Target, a DUF2283 domain-containing protein from Archaea (possibly one domain of it): MVKNYKFDYHHEVDSLFLYKKNGKSKGSVELGDLVFDFDYRLNLVGMQILNASSFIEEVSGEADVKELLKNLKKCEVKQTTNKNLMIIHITLTGIKKVQIPLTLPNIKYKSPSLAYA

Starting nanobody (VHH), numbered sequentially rather than by an antibody scheme: QVQLQESGGGLVQAGGSLKLSCTASGLTSSIQVEGWFRQIARKKREFVASIRVRSGKTNYLDSVKGRFIISRDDAKNTLYLQMNSLKPEDTAVYYCAALVFDRGEGGFKTELYWGQGTQVTVSS

Modelled complex:
Amino acid sequence: MVKNYKFDYHHEVDSLFLYKKNGKSKGSVELGDLVFDFDYRLNLVGMQILNASSFIEEVSGEADVKELLKNLKKCEVKQTTNKNLMIIHITLTGIKKVQIPLTLPNIKYKSPSLAYA
Amino acid sequence: QVQLQESGGGLVQAGGSLKLSCTASGLTSSIQVEGWFRQIARKKREFVASIRVRSGKTNYLDSVKGRFIISRDDAKNTLYLQMNSLKPEDTAVYYCAALVFDRGEGGFKTELYWGQGTQVTVSS
């Protein structure tokens, strides 16, 4: 259920990328500053957060997120799906622990390849 | 290997304008974000402007907002920085950067590439 994700933070452009080691994307969904990548079973395999420190500060209410991301130690992701919603709960651990709950519409009946060009 | 080449730097008087260009070559994957950074002598490289390639959304350093305009030509893979109302404190080496993201069969790859820089000098 909870999975350890790899991460890559490019602080110069404030871009955070979270991913499963051997994840293979079959489609992506872009929502504002977020890009989600899913496999053919609709499991999350990758996630990019643009403007990451600002986004995470806004949704978590935490300060100093850029310092957390620059020295990040662990990223855990839990994906839960019900018939209407997909919930992605991200836990970032470093100088402190920050939790980011994200809710998406359930895309089960839509093509994962509908990533906007 | 991805290469970024800046051009358009030079000497200009205060109040003047310059337009910088950055052309990307050797791309095998898409650019997600591009940006301009500058380094004033003996200081850390600082962010100037960025553009998200797909959406066109931009972000600017506060001190340049309203004076500098980032844009790109998708067909030429060329990034621009129009610099207006230049001040002596804008004197720096300007670098372009590109965040490249690959979703290939070999897994995910992301890399931030940098140009070699172009000098902008603004005289009083």

The site lies across the target's beta strands and adjoining loops. The strands present hydrophobic side chains such as F17, V45 and L50 alongside acidic E30 and D37, while the loops contribute E12, V13, D33 and N51. All structures and binding effects here are computed, not measured, and may be mistaken. Each mutant is made from and compared with the reference, the best design up to that point.

## Mutant 1: F108A

F108, in the binder's CDR3, lies against target F17, Y19, S25, D37, V45 and G46. With alanine there, the mutant is expected to be a weaker binder. A108 reaches only F17, and new polar contacts elsewhere, including a salt bridge from binder K57 to target D33, do not compensate. A methyl group probably leaves bare much of the surface that the ring covered.

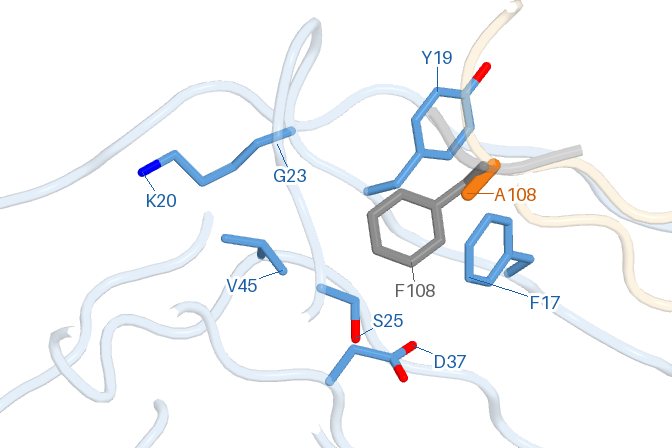
F108A near target F17, Y19, D37 and V45, with the old side chain gray, the new one orange and target residues blue. Dashes in these pictures mark polar contacts in a single prediction; only those that persist from model to model count as bonds in the text.

## Mutant 2: E105K and G107Y

Both substitutions are in CDR3, where E105 grazes target K24 and G107 has no lasting contact. Together they are expected to make a weaker binder. K105 makes no consistent contact, and Y107 only brushes target G23. Placing a positive charge near K24 or losing glycine's flexibility could each be responsible.

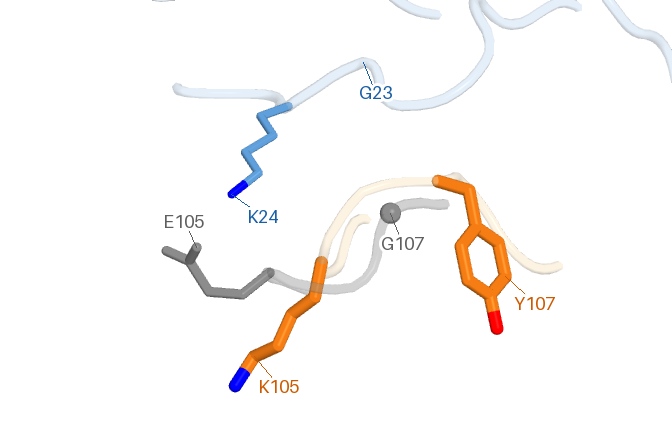
E105K and G107Y with target G23 and K24.

## Mutant 3: K57R

K57 of CDR2 does not reliably reach the target in the starting design. The arginine mutant is expected to bind about as well, so the reference stands. R57 forms a salt bridge with target D33, and binder E105 gains a backbone hydrogen bond with target K24. The bridge may add little because binder R52 already pairs with D33.

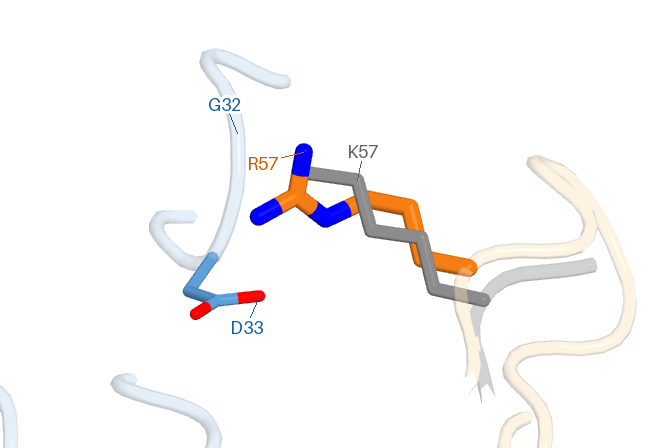
K57R with target G32 and D33.

## Mutant 4: R52N

R52, also in CDR2, forms a salt bridge with target D33 and rests against L50. Asparagine here is expected to give a stronger binder, and this mutant becomes the reference. N52 touches those target residues only lightly, while binder K57 takes over the bridge to D33. A compact side chain may fit this spot more easily, leaving the charge pairing to its neighbor.

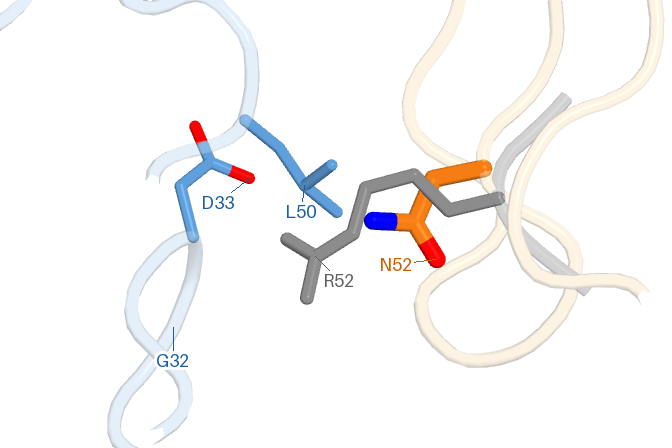
R52N with target G32, D33 and L50.

## Mutant 5: R103F and F108G

In CDR3, R103 leans on target D37 and forms a salt bridge with it, while F108 covers the patch around target F17, Y19 and V45. The double mutant is expected to be a much weaker binder. It cannot be placed reliably on the target, so its contacts are unknown. Removing a charge pair and a broad hydrophobic contact together plausibly leaves CDR3 poorly anchored.

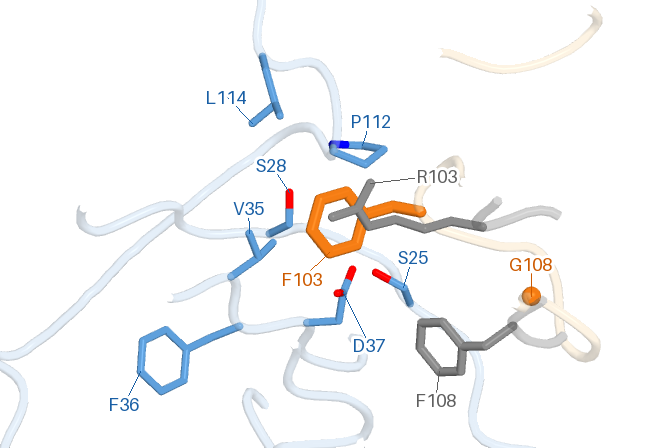
R103F and F108G, laid onto the earlier design's pose, with target S25, S28, V35 and D37.

## Mutant 6: Q32V and K57R

Q32 of CDR1 hydrogen-bonds to target Q48, and K57 now pairs with target D33. This combination is expected to be a stronger binder, and both substitutions are carried forward. V32 sits in light contact with target Q48 and L50, and R57 keeps the salt bridge. Valine may suit the hydrophobic surroundings of L50. K57R alone made little difference earlier, but R52 was present then, so credit cannot go to either substitution alone.

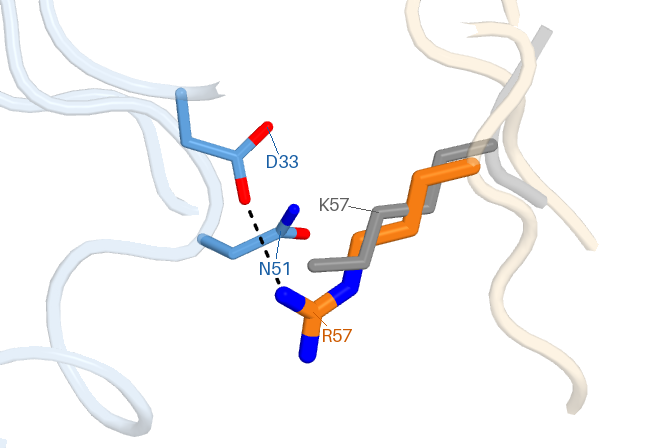
K57R with target D33 and N51.

## Mutant 7: T28V and V32Q

In CDR1, T28 has no persistent target contact and V32 skims target Q48 and L50. A weaker binder is expected from replacing both. V28 stays clear of the target, and Q32 regains its hydrogen bond to Q48. This fits a preference for valine at position 32, although T28V could have its own cost within the loop.

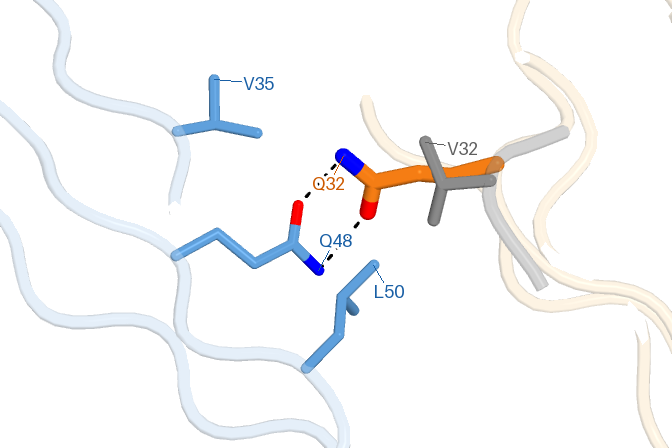
V32Q with target V35, Q48 and L50.

## Mutant 8: N52Y and G107P

In the current reference, N52 hydrogen-bonds to target D33, and G107 just reaches target G23. The mutant is expected to be a far weaker binder. Y52 lies against target L50 and N51 and hydrogen-bonds to the N51 backbone, while P107 makes no stable contact. Binder V33 loses target L50, and binder N59 loses its hydrogen bond to N51. The large ring may displace these neighbors, and proline may also distort CDR3.

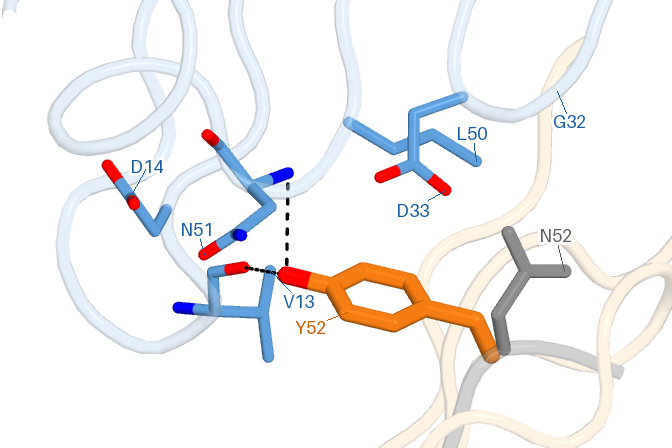
N52Y with target V13, D33, L50 and N51.

## Mutant 9: R103H

This substitution changes only R103, the salt-bridge partner of target D37. With histidine, the design is expected to be a much weaker binder. H103 still touches D37 and hydrogen-bonds to it, but the bridge is gone and binder F108 loses target G46. Histidine is shorter and mostly uncharged at neutral pH, so its hydrogen bond is probably a poor replacement for the charge pair.

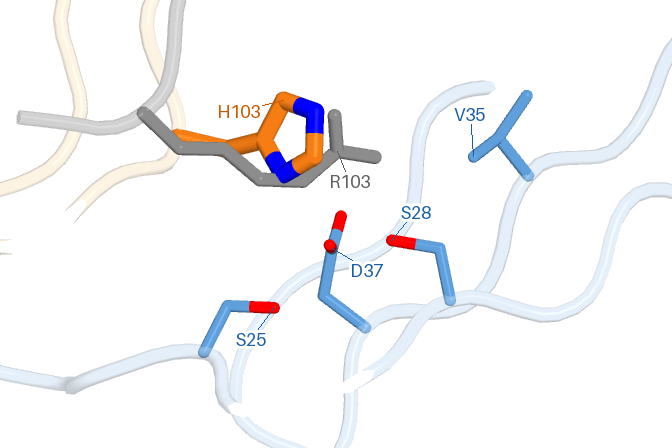
R103H with target S25, S28, V35 and D37.

## Mutant 10: V33Y and R103Q

V33 of CDR1 sits against target V13 and L50, and R103 pairs with target D37. Changing both is expected to yield a far weaker binder. Y33 keeps the same partners, while Q103 turns to target S25 and hydrogen-bonds to its backbone. Binder F37, N59 and L99 lose contacts with target E12, N51 and V13, respectively. The missing salt bridge and crowding by tyrosine may both contribute.

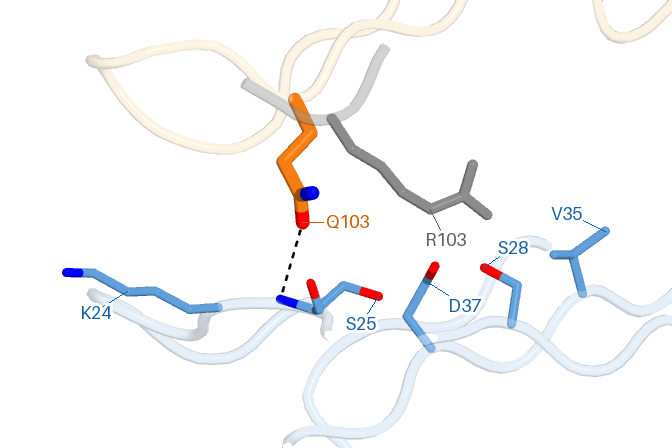
R103Q with target K24, S25, S28, V35 and D37.

## Mutant 11: S55G

S55 in CDR2 makes only a glancing contact with target D33. The glycine mutant is expected to be a stronger binder and becomes the new reference. G55 has no regular contact itself, but its neighbors gain: N52 meets target L50, R54 hydrogen-bonds to the backbone of target G32, and R57 settles against target N51. Binder L112 loses target V13. Glycine allows backbone angles that are unfavorable for serine, which may let CDR2 fit more closely.

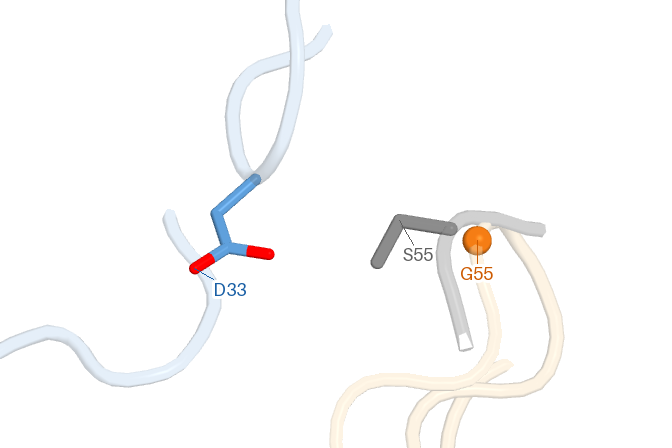
S55G with target D33.

## Mutant 12: F101L

The ring of F101, in CDR3, contacts target F17 and Q48. Leucine is expected to make this a weaker binder. L101 keeps F17 but not Q48. Although binder F108 picks up target G23, binder V33, R54 and L99 lose contacts with target L50, G32 and F17, respectively. The broader aromatic ring probably fills this space better and steadies the surrounding interface.

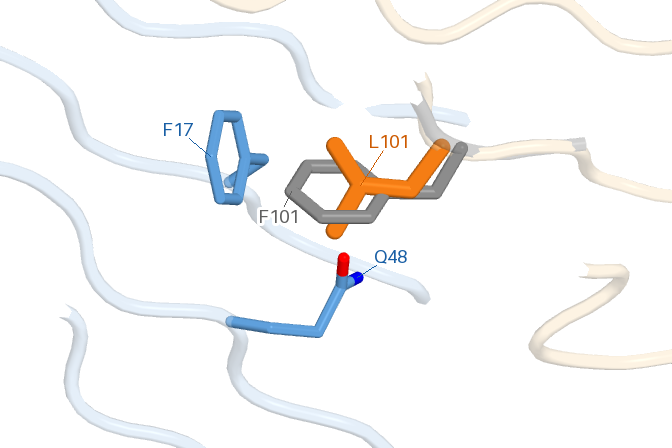
F101L with target F17 and Q48.

## Mutant 13: N52V and R103Q

N52 now hydrogen-bonds to target D33 and N51 and touches L50, while R103 holds target D37. The result of these substitutions is expected to be a weaker binder. V52 retains only L50, Q103 merely brushes target S25 and D37, and binder R57 loses target N51. Polar interactions disappear at both positions, and either loss could explain the decline.

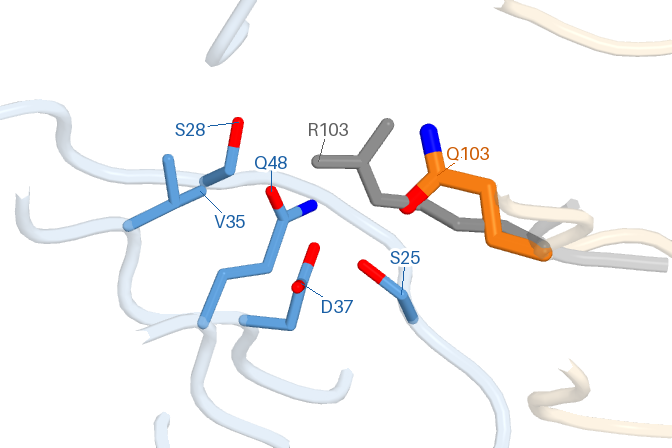
R103Q with target S25, S28, V35, D37 and Q48.

## Mutant 14: R103I

Here a branched hydrophobic residue replaces R103 opposite target D37. This mutant is expected to be a weaker binder. I103 makes only faint contacts with target G23, S25, D37 and V45, and binder F108 loses D37 and G46. As with histidine, the salt bridge is missing and F108 loses contact, suggesting that arginine both matches the charge and helps seat the loop. The contacts do not explain why histidine costs more.

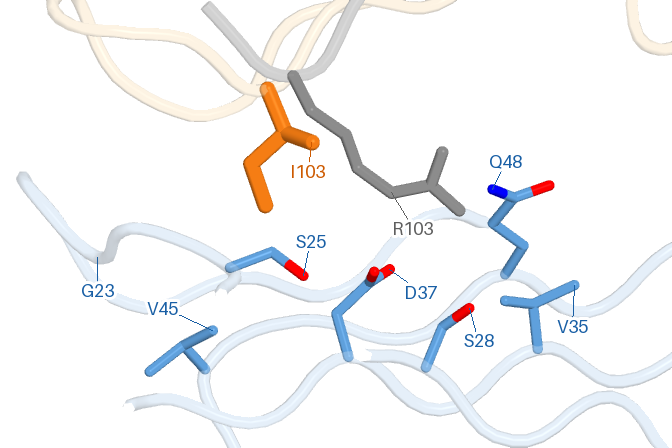
R103I with target G23, S25, D37 and V45.

## Mutant 15: E105D

E105 of CDR3 lies at the edge of the interface, just touching target K24. With aspartate, the mutant is expected to be neither a stronger nor a weaker binder, and the reference is kept. D105 lightly contacts target N22 and G23 instead. The charge is preserved, and side-chain length seems to matter little at so peripheral a position.

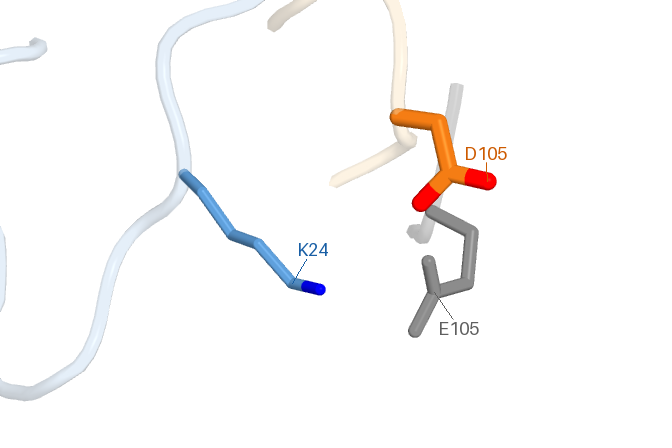
E105D with target K24.

## Mutant 16: N52R

This substitution restores the starting arginine in place of N52, which hydrogen-bonds to target D33 and N51 and lies against L50. The mutant is expected to be a much weaker binder. R52 forms salt bridges with target E30 and D33, hydrogen-bonds to the G32 backbone and keeps L50. However, binder R54 loses its bond to G32, R57 loses target N51, and L99 loses target F17. R52 probably competes with the nearby arginines for space and partners, so its own contacts come at their expense.

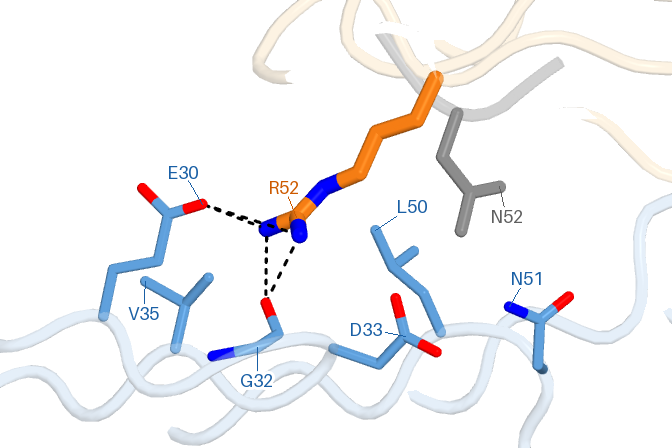
N52R with target E30, G32, D33, L50 and N51.

## The best design

Mutant 11 is the best overall. It carries Q32V, R52N, S55G and K57R, has a confidently modelled interface, and is expected to be a much stronger binder than the starting nanobody.

Its sequence: QVQLQESGGGLVQAGGSLKLSCTASGLTSSIVVEGWFRQIARKKREFVASINVRGGRTNYLDSVKGRFIISRDDAKNTLYLQMNSLKPEDTAVYYCAALVFDRGEGGFKTELYWGQGTQVTVSS

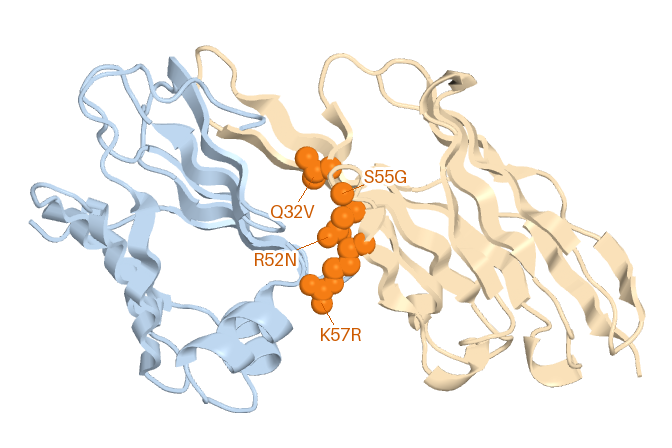
The whole final complex, with the target pale blue, the binder pale orange and side chains that differ from the start as orange spheres.

## What this target wants

In CDR3, the predictions favor aromatic rings at 101 and 108, covering the target's strands around F17, Y19 and V45, and arginine at 103 to pair with target D37. Binder L99 and T110 extend the interface to target H10, while L112 and framework F37 and W114 meet target E12, though none of these was varied.

In CDR2, they favor a compact polar asparagine at 52 and glycine at 55, with R54 and R57 supplying positive charge to target E30 and D33. Valines at 32 and 33, near target L50, are favored more tentatively, since they changed only alongside other positions. The same caution applies to keeping G107. Position 105 tolerates either acidic residue.

The changes to avoid, by these predictions, are shrinking F101 or F108, removing the charge at 103, and putting a long or bulky residue at 52. An added salt bridge or hydrogen bond is no guarantee of better predicted binding, especially when neighboring residues lose their contacts to make room for it.